Tuning a nanobody against a carboxyltransferase domain-containing protein

The target is a carboxyltransferase domain-containing protein from Burkholderiales, and the sequence used here may be just one domain of it.

Target sequence: MNAPAVPRLHALGDAALLCELPPPATLAAQQRIWALAREAGAWPDVQEVLPGMNNLTLLFDPQQVDAGELELRVL

The site of interest combines a helical stretch, bearing W34, A37, R38 and G41, with the loop residue V46 and a strand running from Q47 to G52. The binder is a 126-residue nanobody that initially has no reliably modelled position on the target.

Starting nanobody: QVQLQESGGGLVQAGGSLRLSCAASERDFSIYLMGWFRQGPGKEREFAAAISWNGVVKYYADSVKGRFTISRDNDKNTVYLQMNSLKPDDTAVYYCAAIYDSPDINPEDPDDVDYWGQGTQVTVSS

Modelled complex:
């Protein structure tokens, strides 16, 4: 039984969080990105969600939101 | 049933900008994921952009990222596509799309679209 892939999280400056799944980009990985995007889009603390190929970018206001708390929610 | 009406298309020189609008007749506009698709000459209809019901999640095709911006105003039942740095390859009929939100949809798949607009022509001259 294989463990599910764990996203890598990167702060992009102080107002964005990049979440990447490990390569290769597969349909299953992309479906996980889209599902996470829909979930994160309902979070009140997130201003924008930008899904991409095998990745997801969350935009937030750093004066109102702790990036560490967002990282824990993603995981 | 949702009726969608696009506007804002036209002829523009390369490098220029256009803003497309799509007005929806349905009072419950805010329950739909809204999108824009386009069909160029001799090509199949392809995804350009989509936006979640509350405007937070925005999807873009790689070919338009950084140049196109999707937005919505739920009070006006309207979705917009701001198109900047237009190229001749952007020439297409642009279709507004409404997608009833469900766990199984692919927001980039035209087969998942529930309602289409009539389309508006965008022509980018060199």
């Amino acid at each position: 039984m294989n463990a599910p892939a764990v996203p890598r999280l990167h702060a992009l400056g102080d107002a964005a969080l990049l979440c990447e799944l490990p390569p290769p980009a597969t349909l299953a990985a992309q479906q996980r990105i889209w599902a996470l995007a829909r979930e994160a889009g309902a979070w009140p603390d997130v201003q924008e969600v930008l899904p991409g190929m095998n990745n997801l970018t969350l935009l937030f206001d750093p004066q109102q939101v702790d990036a560490g708390e967002l990282e824990l929610r993603v995981l | 049933q949702v009726q969608l009406q696009e506007s804002g298309g036209g002829l523009v020189q390369a490098g220029g900008s256009l803003r497309l609008s799509c007005a929806a007749s349905e009072r419950d506009f805010s329950i739909y994921l809204m999108g824009w698709f386009r069909q160029g000459p001799g090509k199949e209809r392809e995804f350009a952009a989509a936006i979640s019901w509350n405007g937070v999640v925005k999807y873009y095709a790689d070919s338009v990222k950084g140049r196109f911006t999707i937005s919505r105003d739920n009070d006006k039942n309207t979705v917009y596509l701001q198109m900047n740095s237009l190229k001749p390859d952007d020439t297409a009929v642009y279709y507004c799309a409404a997608i009833y939100d469900s766990p199984d949809i692919n927001p980039e798949d035209p087969d998942d679209v529930d309602y289409w607009g009539q389309g508006t022509q965008v022509t980018v001259s060199s």

Residues are numbered sequentially along each chain, without an antibody numbering scheme. Every substitution is in one of the nanobody's three binding loops, CDR1 to CDR3, and each trial is built on and compared with the best design so far. All structures and outcomes are computed, and none has been checked by experiment.

The first trial, S52A/E108Y, is predicted to be beneficial. The nanobody now settles into a defined pose, with Y108 in CDR3 lying against target W34, while A52 in CDR2 makes no consistent contact. An aromatic ring plausibly suits the broad face of a tryptophan better than a charged glutamate does, although neither substitution is tested alone. Both are carried forward.

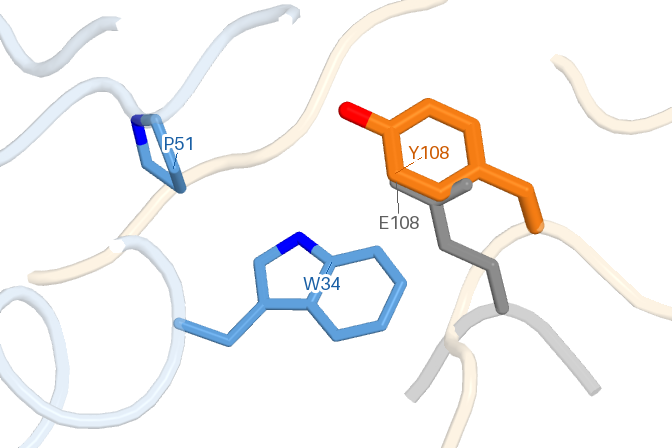
E108Y beside target W34 and P51, with the old side chain in gray, the new one in orange and target residues in blue. In every panel, a dashed line is a polar contact in that particular model; some don't hold up in repeat predictions, and the text doesn't count them.

For N54D/N106D, the prediction is deleterious. Binder N54 in CDR2 grazes target G41, and N106 in CDR3 rests on target W34. With aspartates at both positions, the pose becomes uncertain. A negative charge may be costly to bury beside the tryptophan, but either substitution could be responsible, and both are dropped.

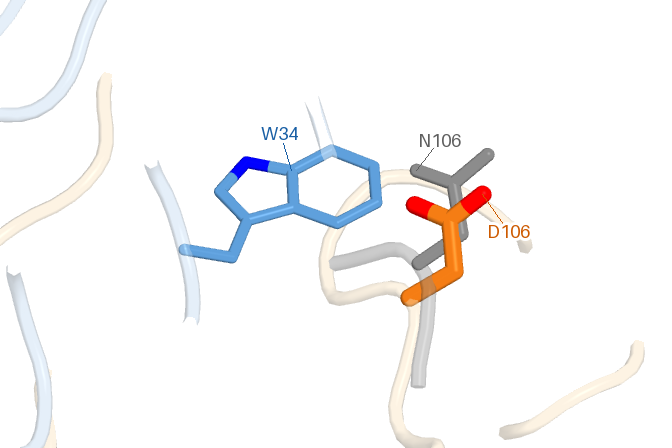
N106D shown with target W34.

Tried alone, N54D is also predicted to be deleterious. In this background, adding a charge at the light contact with target G41 is enough to unsettle the pose. The previous result therefore cannot be pinned on N106D. The design keeps N54.

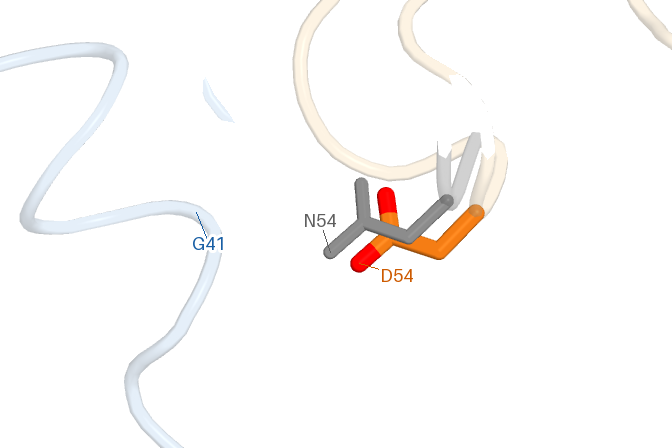
N54D shown with target G41.

The CDR2 pair K58L/Y59E is predicted to be strongly deleterious. Binder K58 forms a salt bridge with target E48 and a backbone hydrogen bond with target V49, while Y59 lies against target W34 and P51. Leucine cannot form the salt bridge, and glutamate replaces a ring with a charge on a nonpolar patch. Either loss could explain why no reliable pose remains, and the pair is discarded.

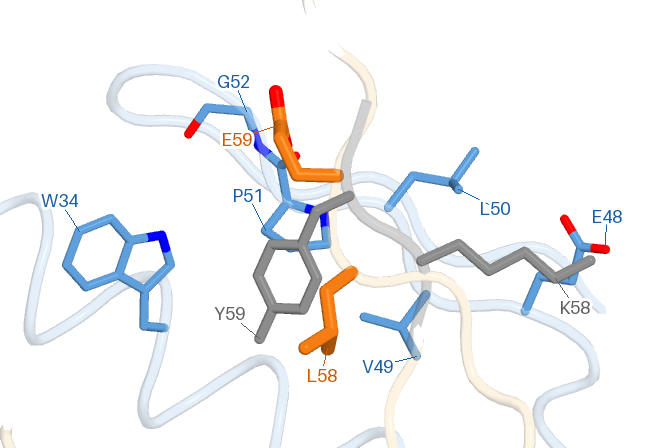
K58L/Y59E laid onto the earlier design's pose, with target W34 and E48 to G52.

V57L/I105S gives a deleterious prediction. Binder V57 in CDR2 nestles among target A37, V49 and P51, whereas I105 in CDR3 only brushes target W34. The variant cannot be placed with confidence. The longer leucine may fit the valine's niche poorly, or serine may remove useful nonpolar surface. Neither is kept.

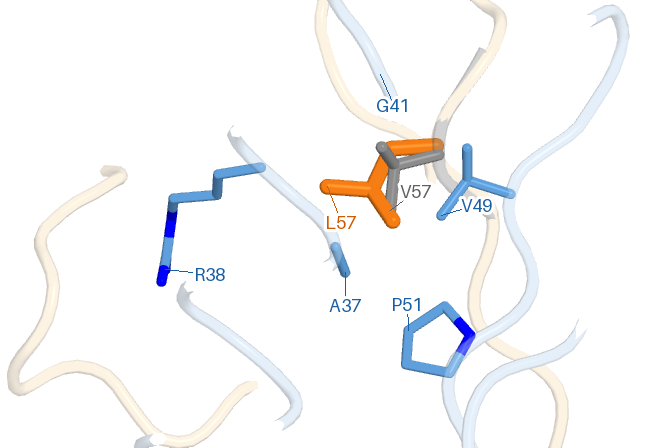
V57L among target A37, R38, G41, V49 and P51.

The next trial, F29D/I99F, is predicted to be beneficial. Neither position 29 in CDR1 nor position 99 in CDR3 touches the target consistently, before or after. What appears is a contact between binder Y32 and target R38. The substitutions may shift the loops so that the tyrosine reaches the arginine, but that is an inference. This variant becomes the best design so far.

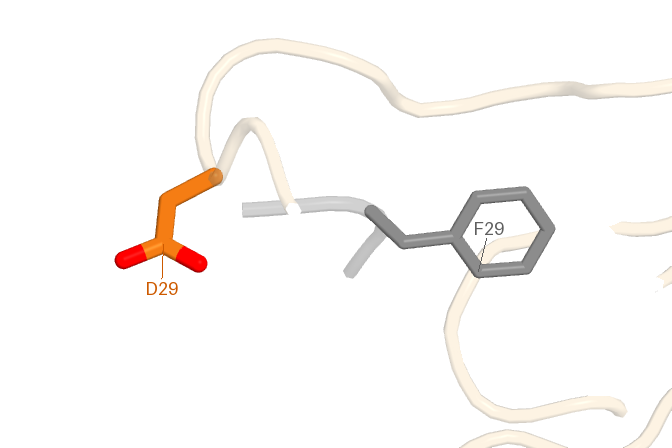
F29D with the old binder laid onto the new pose, and no target residue near enough to draw.

With Y32N/P107G, the predicted effect is strongly deleterious. Binder Y32 in CDR1 leans on target R38, and P107 in CDR3 sits against target W34. Asparagine offers the arginine no aromatic face, while glycine removes the proline ring and makes the loop more flexible. The pose is no longer dependable, perhaps for both reasons, and the variant is set aside.

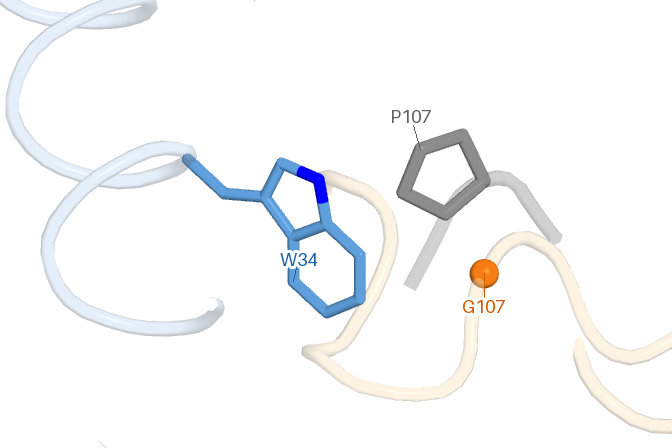
P107G laid onto the earlier design's pose, with target W34.

I105L/Y108K is predicted to be deleterious. At binder position 105, leucine skims target W34 much as isoleucine does. K108, however, loses the tyrosine's steady contact with that tryptophan, and a new contact between binder V56 and target V49 does not compensate. This fits a preference for a ring at 108, though L105 may share the cost. Neither substitution is retained.

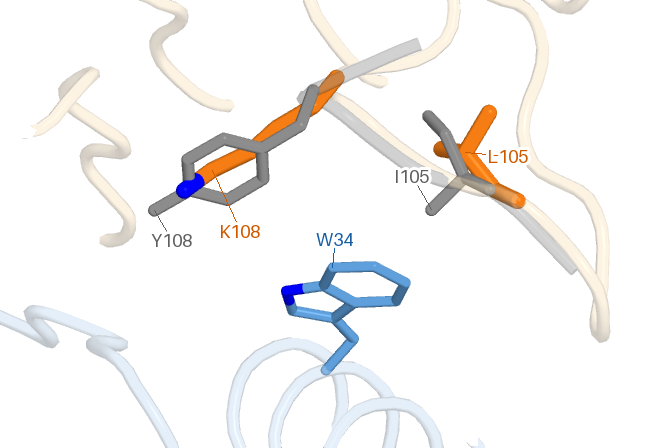
I105L/Y108K shown with target W34.

The single substitution Y59K is predicted to be strongly deleterious. Binder Y59 spans target W34 and P51, and with lysine in its place the nanobody has no well-defined pose. A flexible, positively charged chain seems a poor match for these two rings. Here the effect belongs to position 59 alone, and tyrosine stays.

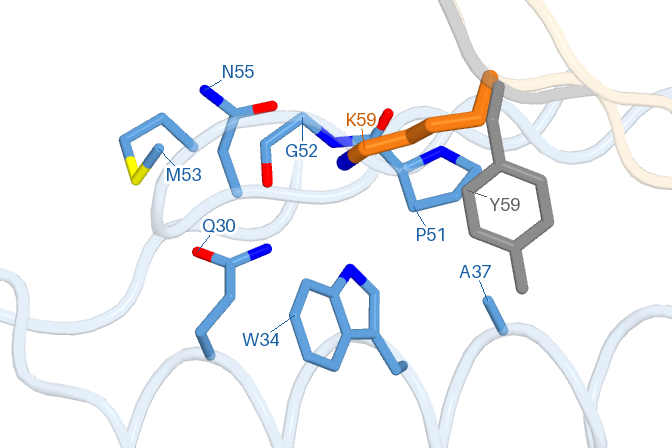
Y59K laid onto the earlier design's pose, with nearby target residues including W34, A37 and P51.

For Y32V/Y59W, the prediction is again strongly deleterious. Valine takes away the binder ring that meets target R38, and tryptophan puts a larger ring where Y59 meets target W34 and P51. No reliable pose survives. Tryptophan may be too bulky, but the loss of Y32 could also account for the result. Both tyrosines remain.

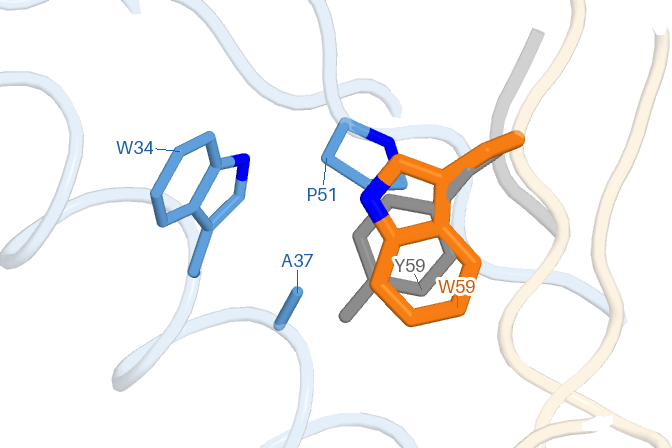
Y59W shown with target W34, A37 and P51.

V57I/D112S comes out as deleterious in the prediction. Binder I57 keeps the valine's contacts with target A37, V49 and P51 and also reaches R38 and G41. Its neighbors pay a price: V56 trades target G41 for V49, and Y59 loses target W34. Position 112 in CDR3 has no steady contact either way. The extra methyl group may nudge CDR2 out of place, a reminder that one residue touching more need not improve the whole interface. The pair is dropped.

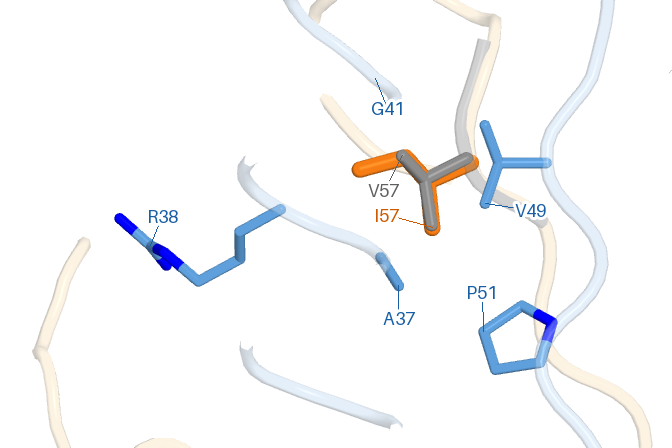
V57I among target A37, R38, G41, V49 and P51.

Y59D is predicted to be deleterious. The aspartate still touches target W34 and P51, but the surroundings rearrange. Binder L33 and V57 now meet target W34 and V56 meets target V49, while N106 loses its contact with the tryptophan. A small, charged side chain probably covers this patch less well than tyrosine, although it is tolerated better than lysine. Y59 is kept.

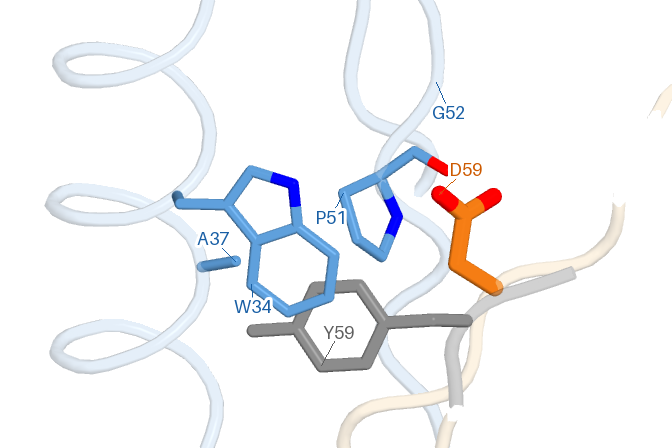
Y59D shown with target W34, A37, P51 and G52.

N54D, now made in the design carrying F29D/I99F, is predicted to be beneficial. In this background, binder N54 hydrogen bonds to the backbone of target G41. D54 gives up that bond and rests against G41 instead, while binder V56 gains contact with target V49. Closer seating of CDR2 along the strand may help, though the contacts do not fully explain the reversal from the earlier trial. A substitution's effect can depend on the rest of the sequence. D54 is carried forward.

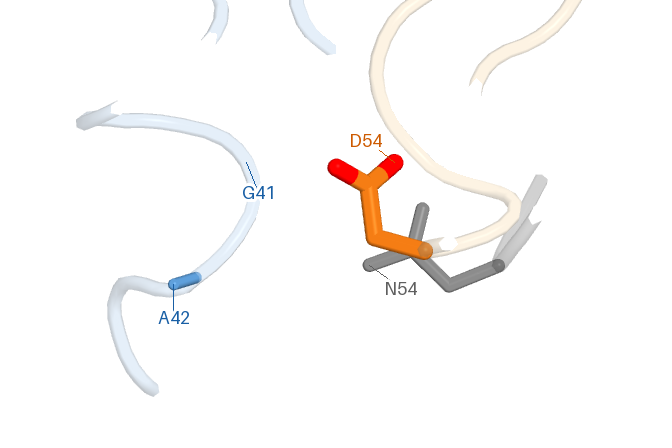
N54D shown with target G41 and A42.

The prediction for V56I/I105L is deleterious. Binder V56 in CDR2 touches target G41, V46, E48 and V49, and its backbone hydrogen bonds with V49. Isoleucine preserves that bond but loses G41 and V46, and binder D54 also comes away from G41. L105 only grazes target W34 and R38. The larger side chain at 56 may lift the loop off the target, although it is not tested alone. Neither change is kept.

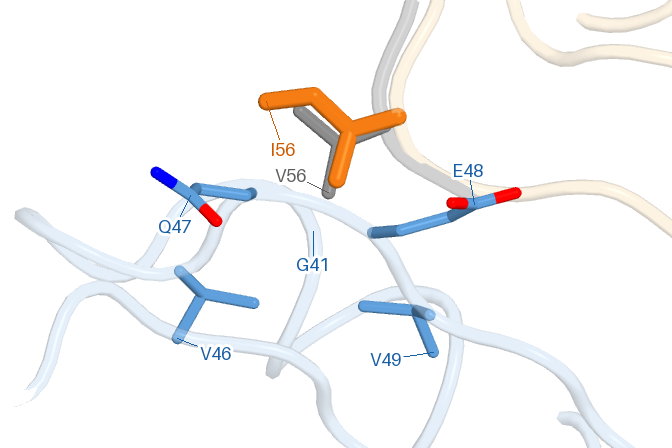
V56I shown with target G41 and V46 to V49.

F99I/Y100R is predicted to be beneficial. It restores the original isoleucine at 99 and adds a positive charge to CDR3. Neither position contacts the target steadily before or after, so the contacts leave the gain unexplained. The pair joins the best design so far.

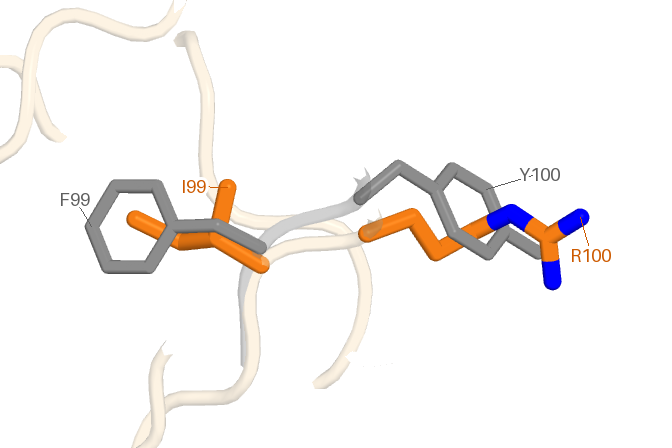
F99I/Y100R, with no target residue near enough to draw.

Y32F/V57R is predicted to be strongly deleterious. Phenylalanine keeps the binder ring facing target R38 but lacks the hydroxyl. Arginine brings a long, charged chain to the spot where V57 fits among target A37, V49 and P51. The pose becomes unreliable, more plausibly because of the arginine, though the two are not separated. The variant is discarded.

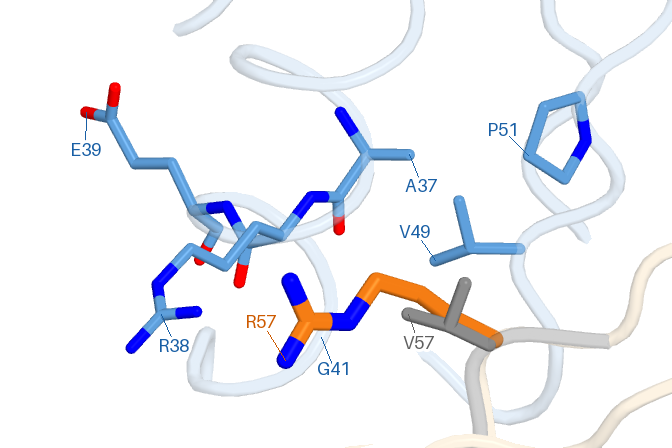
V57R laid onto the earlier design's pose, with nearby target residues including A37, R38, V49 and P51.

The best design overall carries F29D/S52A/N54D/Y100R/E108Y. Its predicted interface is far better than that of the starting nanobody, and is modelled with moderate confidence.

Final nanobody: QVQLQESGGGLVQAGGSLRLSCAASERDDSIYLMGWFRQGPGKEREFAAAIAWDGVVKYYADSVKGRFTISRDNDKNTVYLQMNSLKPDDTAVYYCAAIRDSPDINPYDPDDVDYWGQGTQVTVSS

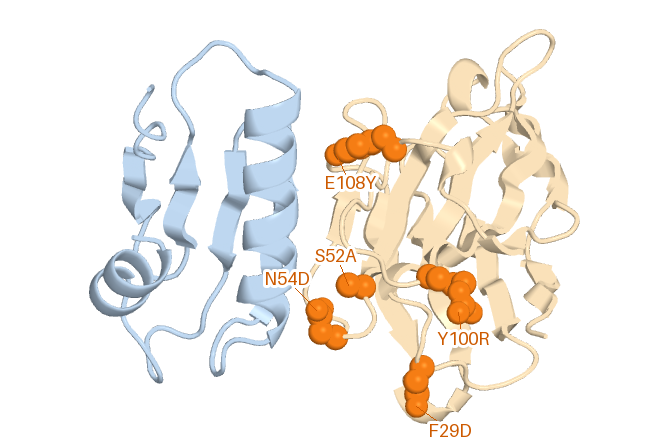
The whole final complex, with the target in pale blue, the binder in pale orange and side chains that differ from the start as orange spheres.

On this target, the predictions favor a CDR2 that lies along the strand, with the backbones of binder V56 and K58 hydrogen bonded to target V49. They favor compact valines at 56 and 57, a positive side chain at 58 to pair with target E48, and tyrosine at 59 across target W34 and P51. The same tryptophan is also covered by binder N106, P107 and Y108, where rings appear useful at the latter two positions. Target R38 is met by the ring of binder Y32 and a salt bridge from D101, although position 101 is never varied. Aspartate at binder position 54, beside target G41, is favored only in the later background.

The predictions most clearly disfavor a charge at binder position 59. Paired substitutions also argue, less directly, against enlarging 56 or 57, removing the charge at 58, replacing Y32, or giving up the rings at 107 and 108.